# Binding a strand edge and its neighboring helix on MBBWO_12850

How does a small protein hold on to a surface that mixes exposed backbone, greasy side chains and charges of both signs? Each polar group it covers gives up water and needs something in return. That is the problem posed by our target, the UPF0254 protein MBBWO_12850 from Methanobrevibacter. Every structure and effect here is predicted, and none rests on a binding measurement.

The target: MIKIATAECFTHGKIGNELHALGQSYEGKFGCEYIKNPEKYGGFNYSEISVTCSLFIPTIDAVKTILRVPNPPEPKELIKGIKVYDEYGDKEVSKVMAKAVKKLTNCDIAIGTTAGIGRGGISVVTDELEITTTTNINADLRENNSFDLLKRQESGIKKAIEIILLLLNNDFKKLESIENIEIIKK

The starting minibinder: NPLLFGGARVDMDGNELRIRAKKPGPNSFIEEAFRYFREAKARGITDPEERRAFIAAKIRAHNAA

The two are predicted to dock like this:
Amino acid sequence: MIKIATAECFTHGKIGNELHALGQSYEGKFGCEYIKNPEKYGGFNYSEISVTCSLFIPTIDAVKTILRVPNPPEPKELIKGIKVYDEYGDKEVSKVMAKAVKKLTNCDIAIGTTAGIGRGGISVVTDELEITTTTNINADLRENNSFDLLKRQESGIKKAIEIILLLLNNDFKKLESIENIEIIKK
Amino acid sequence: NPLLFGGARVDMDGNELRIRAKKPGPNSFIEEAFRYFREAKARGITDPEERRAFIAAKIRAHNAA
């Protein structure tokens, strides 16, 4: 069993939902929306996936109280408590959220996502690796344009899932094709 | 001072290997950097500056080939 947990803002918990459906072999509309041909990443047995939790964490208060992070990076702005960072801050907070949910759940792979102004931040954290990237789509949460926000969300979900499936299959060569990637190896 | 390897920046932050790439590269630099990092550990190199020097020498040798 590979334990996975997510702490998601702009991706709305959809990464956790996709991985859960993949691990359960759910089909049709009950199954994966974004994952179509997971076998193309390698021979990993996806029934080994156990999603322990998927948390929707949009507000700064939820980062503090639910993720147990007492002093998160200060947002540039709050919209009804929703944390808004620039792209640098989004990358930093996505790491904080991934590390926090990993600690809380004792999972093997943790995901953190948040996106305010810019391309957003996506972090995937294991015991040995911290991987951080952005989406491929620039948007601004403050402009409240649902079409732009959806495009950024879809980019983020797809990119996060690609990283996770590559890690499960130990395909570090393919990770090199990912734009704006930072990797920390312990 | 980061090291350049296949268009990526490779650095040591204490005892952690850090790789940053803005654009995809043509080389398999992640696997190579991980291998050099593991080799330094296997040789018992624990000092961060000595590890950085070891990895830098391996990258330079690779780039010169």

The binder has 65 residues, and every higher residue number below belongs to the target. The binder's third strand pairs with the target's backbone from N180 to K185. Beside it, the binder's first helix lies against the target's final strand and the helix carrying F172, L175 and E176. We compare each mutant with the working design, meaning the best sequence so far.

## 1. A21R

The substitution A21R, in the binder's third strand, is expected to hurt badly. The alanine's backbone hydrogen-bonds to target N180 and I181, whereas the arginine mutant has no reliable placement on the target. A long side chain is probably hard to accommodate at this end of the paired strands.

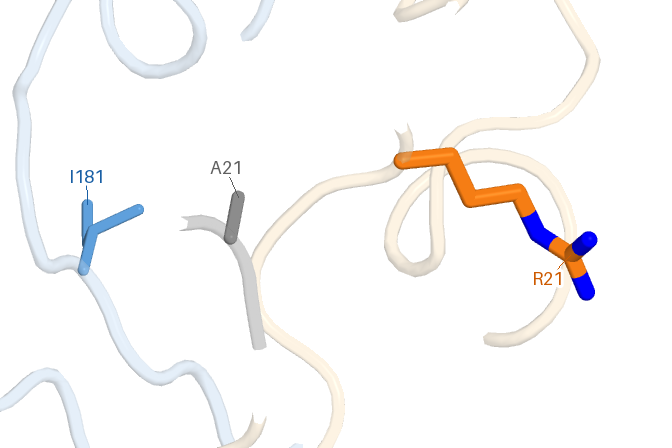
A21R near target I181, laid onto the working design's pose, with the old side chain gray, the new one orange and target residues blue. The close-ups each come from a single predicted structure, whose polar contacts are dashed; the description keeps to bonds found in a majority of the models.

## 2. F29Q and I30V

Together, F29Q and I30V are computed to be strongly unfavorable. Binder F29, in a loop, rests on target E176, while I30 opens the first helix against L175, E176 and I183. Both hydrogen-bond to E176 through their backbones. The mutant yields no convincing complex, perhaps for lack of nonpolar surface, though this pair cannot tell us which substitution matters.

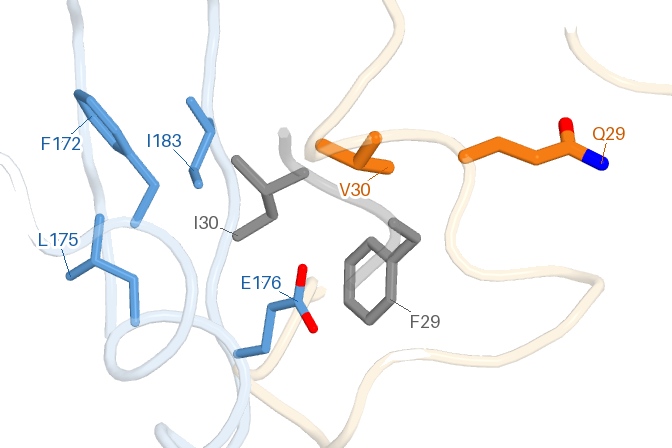
F29Q and I30V overlaid on the working design's pose, near target F172, L175, E176 and I183.

## 3. R38D

Reversing a charge in the first helix, R38D, is expected to help greatly. The arginine has no lasting partner, but the aspartate forms a salt bridge with target K185. Elsewhere, binder S28 settles against E176, F29 lets go of it, and R18 loses its salt bridge to E182. Removing a positive charge near a lysine plausibly contributes, along with the new pairing. This mutant becomes the working design.

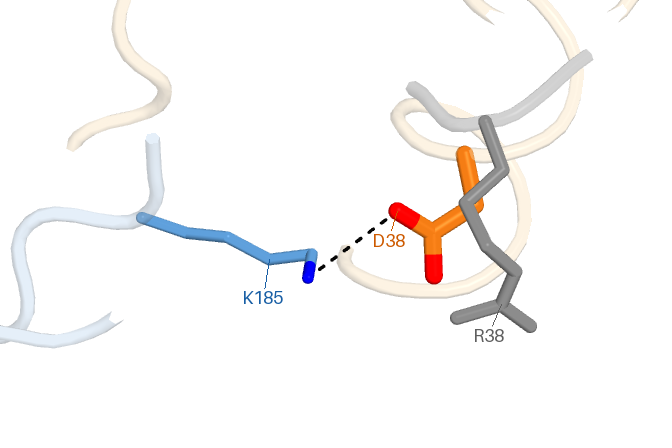
R38D beside target K185.

## 4. I30V

On its own, I30V is computed to be highly unfavorable. Isoleucine reaches target L175, E176 and I183, and with valine we lose any dependable bound arrangement. The difference is a single carbon, which suggests that this patch needs a closely fitted side chain.

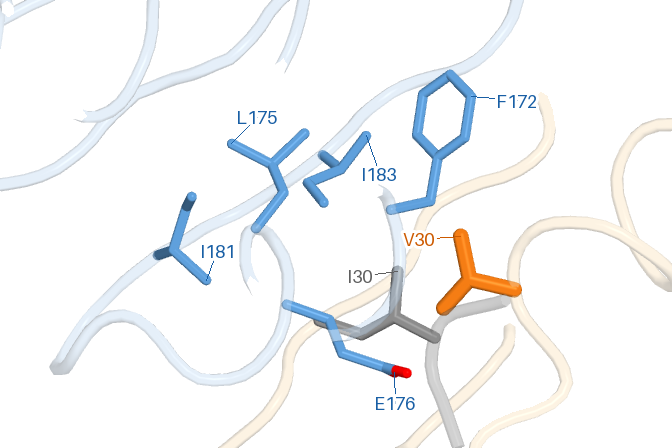
I30V among target F172, L175, E176, I181 and I183.

## 5. A21R and K22D

Pairing A21R with the loop substitution K22D is expected to hurt severely. Binder R21 keeps the backbone pairing and adds a salt bridge and a hydrogen bond to target E176. However, D22 loses the backbone bond to N180, and binder L17, P24 and F34 slip off K185, S177 and I183, respectively. The new salt bridge seems to come at the expense of the surrounding fit.

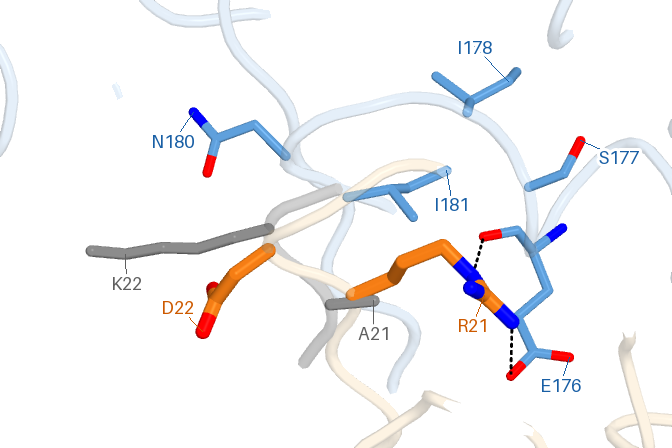
A21R and K22D with target E176, S177, I178, N180 and I181.

## 6. L17P and F34I

The combination of L17P and F34I is computed to be very unfavorable. Binder L17 pairs its backbone with target K185, and F34 extends from the first helix onto L129, F172, I183 and K185. No credible complex remains. Proline lacks the amide hydrogen used in strand pairing, and isoleucine branches close to the backbone, so either could be responsible.

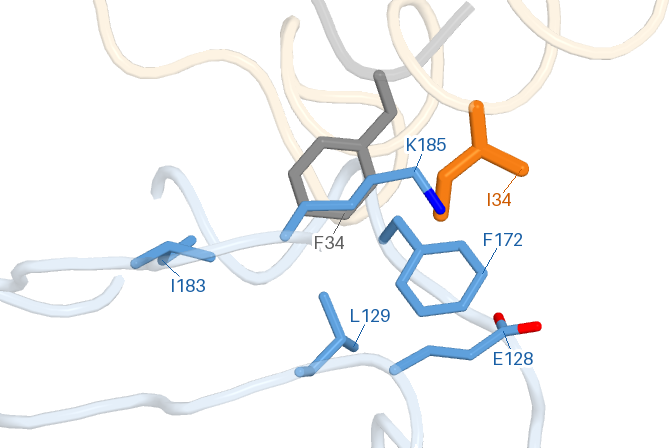
F34I superimposed on the working design's pose, near target L129, F172, I183 and K185.

## 7. F34E

Now take F34E, which is expected to hurt a great deal. The phenyl ring covers target L129, F172 and I183 and touches K185, while the glutamate mutant cannot be placed with confidence. The likely cost is stripping water from a carboxylate on a greasy surface, even with a lysine nearby.

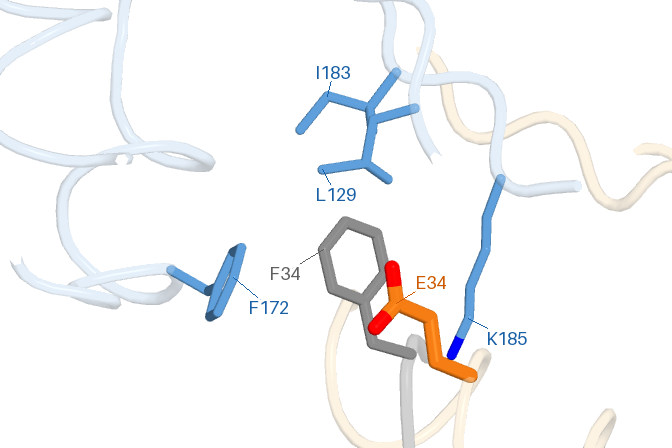
F34E facing target L129, F172, I183 and K185.

## 8. F34L

At the same position, F34L is computed to be roughly neutral. Leucine keeps target F172 and K185 but gives up L129 and I183, and binder F29 regains its backbone hydrogen bond to E176. Apparently a suitably shaped hydrophobic side chain can stand in for the ring. The working design keeps phenylalanine.

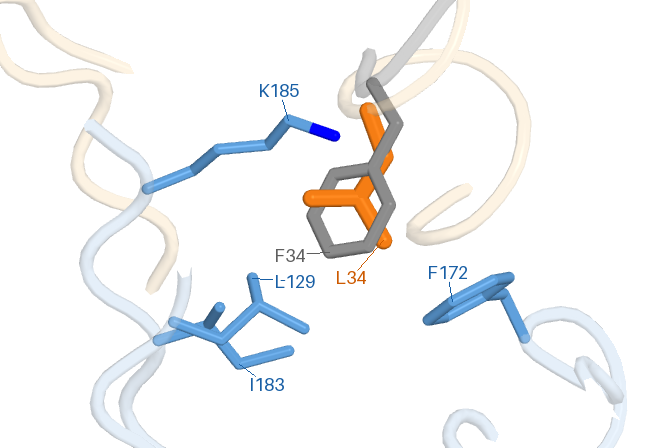
F34L with target L129, F172, I183 and K185.

## 9. P26R and E31W

Making P26R in the loop and E31W in the first helix is expected to hurt. Binder P26 only grazes target K173 and E176, and arginine finds no steady partner. W31 keeps the glutamate's contact with K173 and adds F172 and a backbone hydrogen bond to E176. These contacts do not explain the decline, though losing proline may loosen the loop.

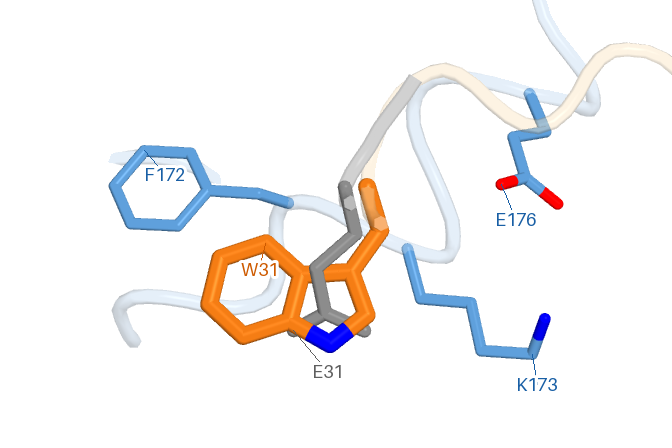
E31W beside target F172, K173 and E176.

## 10. A21R and I55V

A21R combined with I55V is computed to be strongly unfavorable. Binder position 55, in the second helix, has no lasting target contact before or after. R21 again keeps its backbone bonds and forms a salt bridge with E176. Binder R20 gains one with E182, but E16 leaves K186 and F34 leaves I183. Given its effect alone, A21R is the likelier cause.

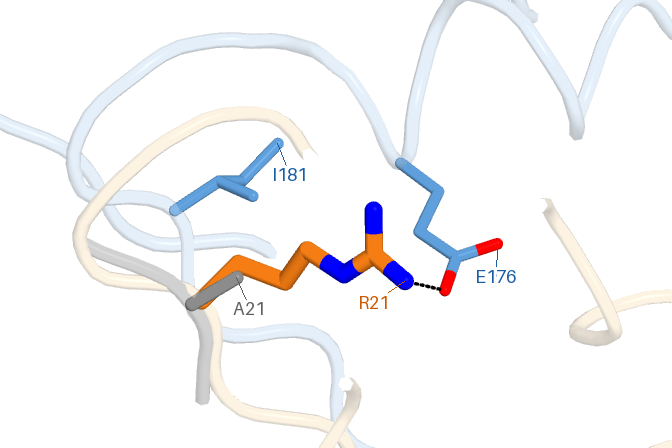
A21R with target E176 and I181.

## 11. L3V, A21R and K22D

The triple substitution L3V, A21R and K22D is expected to hurt greatly. Neither residue at binder position 3, in the first strand, engages the target. R21 pairs with target E176, while binder P24, S28 and F34 lose packing contacts. This time D22 retains its backbone bond to N180, so the loss of that bond is unlikely to explain mutant 5 by itself.

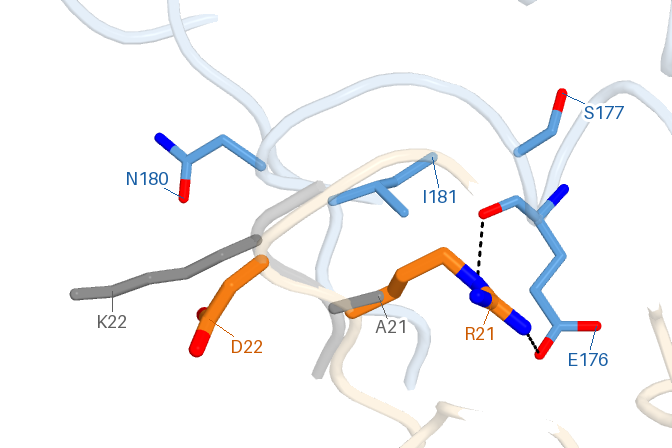
A21R and K22D near target E176, S177, N180 and I181.

## 12. E16D and D38N

E16D and D38N together are computed to be favorable. In the third strand, the shorter D16 still lies against target I184 and K186 and now forms a salt bridge with K186. Binder D13 also comes to rest on I184. Meanwhile N38 gives up the salt bridge to K185 and only brushes it. The gain may come from D16, but neither substitution is tested alone. Both enter the working design.

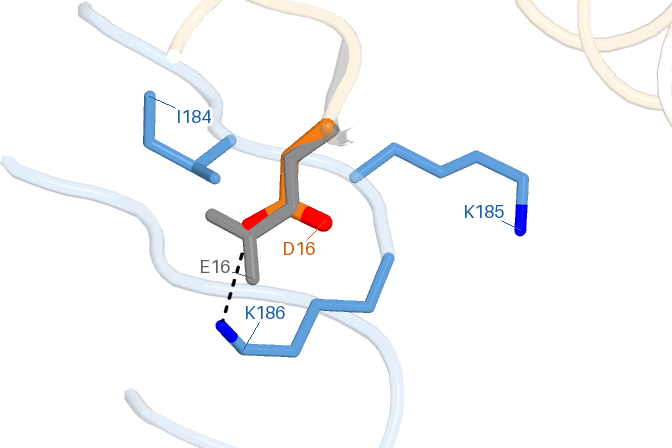
E16D beside target I184, K185 and K186.

## 13. R18A and A21K

Two strand substitutions, R18A and A21K, are expected to hurt badly. Binder R18 lies across target E182 and I184, and A21 pairs with N180 and I181. The mutant has no trustworthy docked position. Lysine may crowd position 21 as arginine seems to, although trimming R18 could also contribute.

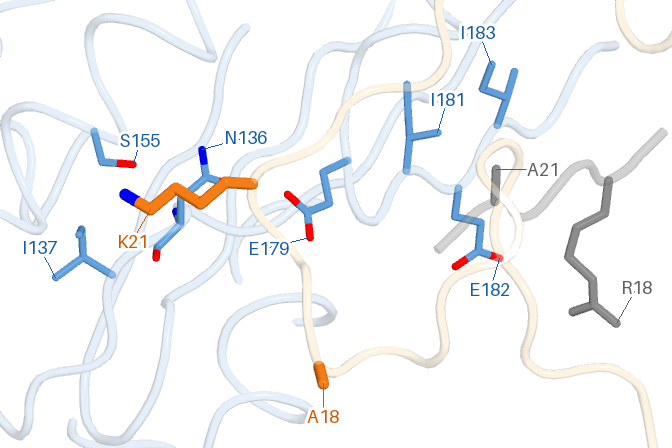
R18A and A21K laid onto the working design's pose, with target residues including E179, I181, E182 and I183.

## 14. I30Y

A larger side chain, I30Y, is computed to be unfavorable. Tyrosine keeps target L175, E176 and I183 and adds I181 and a backbone hydrogen bond to E176. However, binder G25 loses its own backbone bond to E176. Taken with valine, this suggests a narrow size window, with the ring perhaps displacing the neighboring loop.

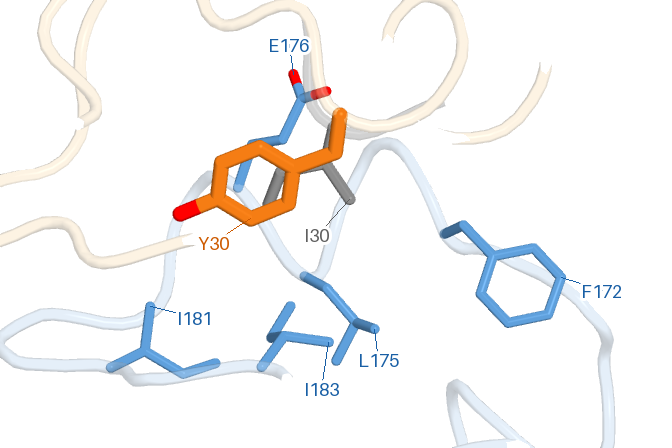
I30Y among target F172, L175, E176, I181 and I183.

## 15. D16L, L17R and F37Y

Introducing D16L, L17R and F37Y is expected to hurt severely. All three positions hold the target's tail: D16 forms a salt bridge with K186, L17 pairs with K185, and F37 leans on both lysines from the first helix. No well-defined complex survives. Removing an acid and adding a base beside these lysines is a plausible cause, but we cannot separate the effects.

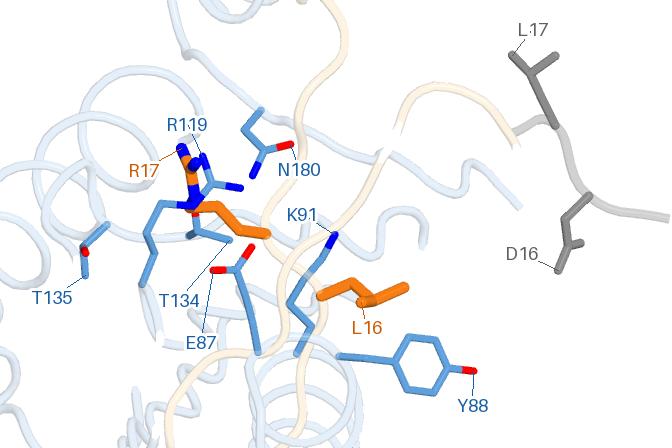
D16L and L17R overlaid on the working design's pose, with target residues including E87, Y88, K91 and R119.

## 16. K22D, S28Q and N38D

The set K22D, S28Q and N38D is computed to be favorable. Binder D22 preserves the backbone bond to target N180, Q28 rests against E176 where serine hardly reaches, and D38 restores the salt bridge with K185. None can take sole credit, but K22D is evidently acceptable here, with alanine at position 21. All three are carried forward.

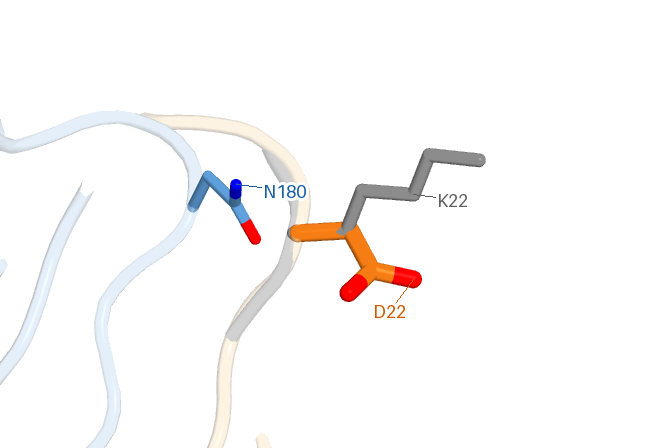
K22D beside target N180.

## What this target wants from a binder

Mutant 16 is the best of the series. It differs from the start by E16D, K22D, S28Q and R38D, and is computed to be far more favorable, with a confidently predicted interface.

Its sequence: NPLLFGGARVDMDGNDLRIRADKPGPNQFIEEAFRYFDEAKARGITDPEERRAFIAAKIRAHNAA

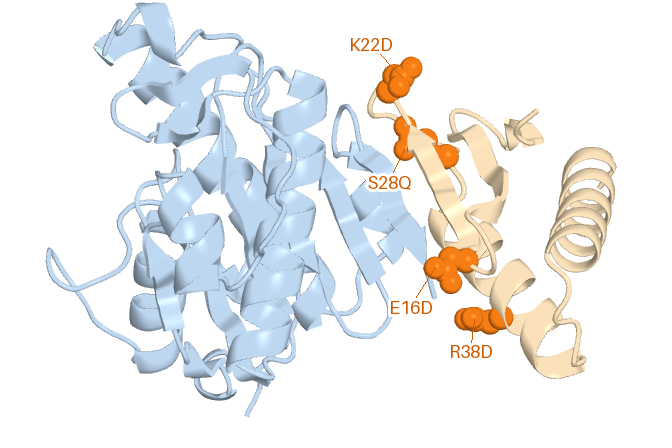
The final complex, with the target pale blue, the binder pale orange and side chains that differ from the start as orange spheres.

The predictions favor an intact strand pairing through the backbones of binder residues 17, 19, 21 and 22, with a small alanine at 21. Beside that strand, they favor isoleucine at 30 against target L175 and I183, and phenylalanine or leucine at 34 against F172. Around target K185 and K186, the preferred arrangement keeps binder L17 and F37 and places aspartates at 16 and 38, although asparagine at 38 also appears in a favorable mutant.

They argue against long basic side chains at binder position 21, arginine at 38, glutamate at 34, and valine or tyrosine at 30. Proline in the pairing strand is suspect too, though never tested alone. Extra contacts do not guarantee better predicted binding, so judge each new one by what happens to the fit around it.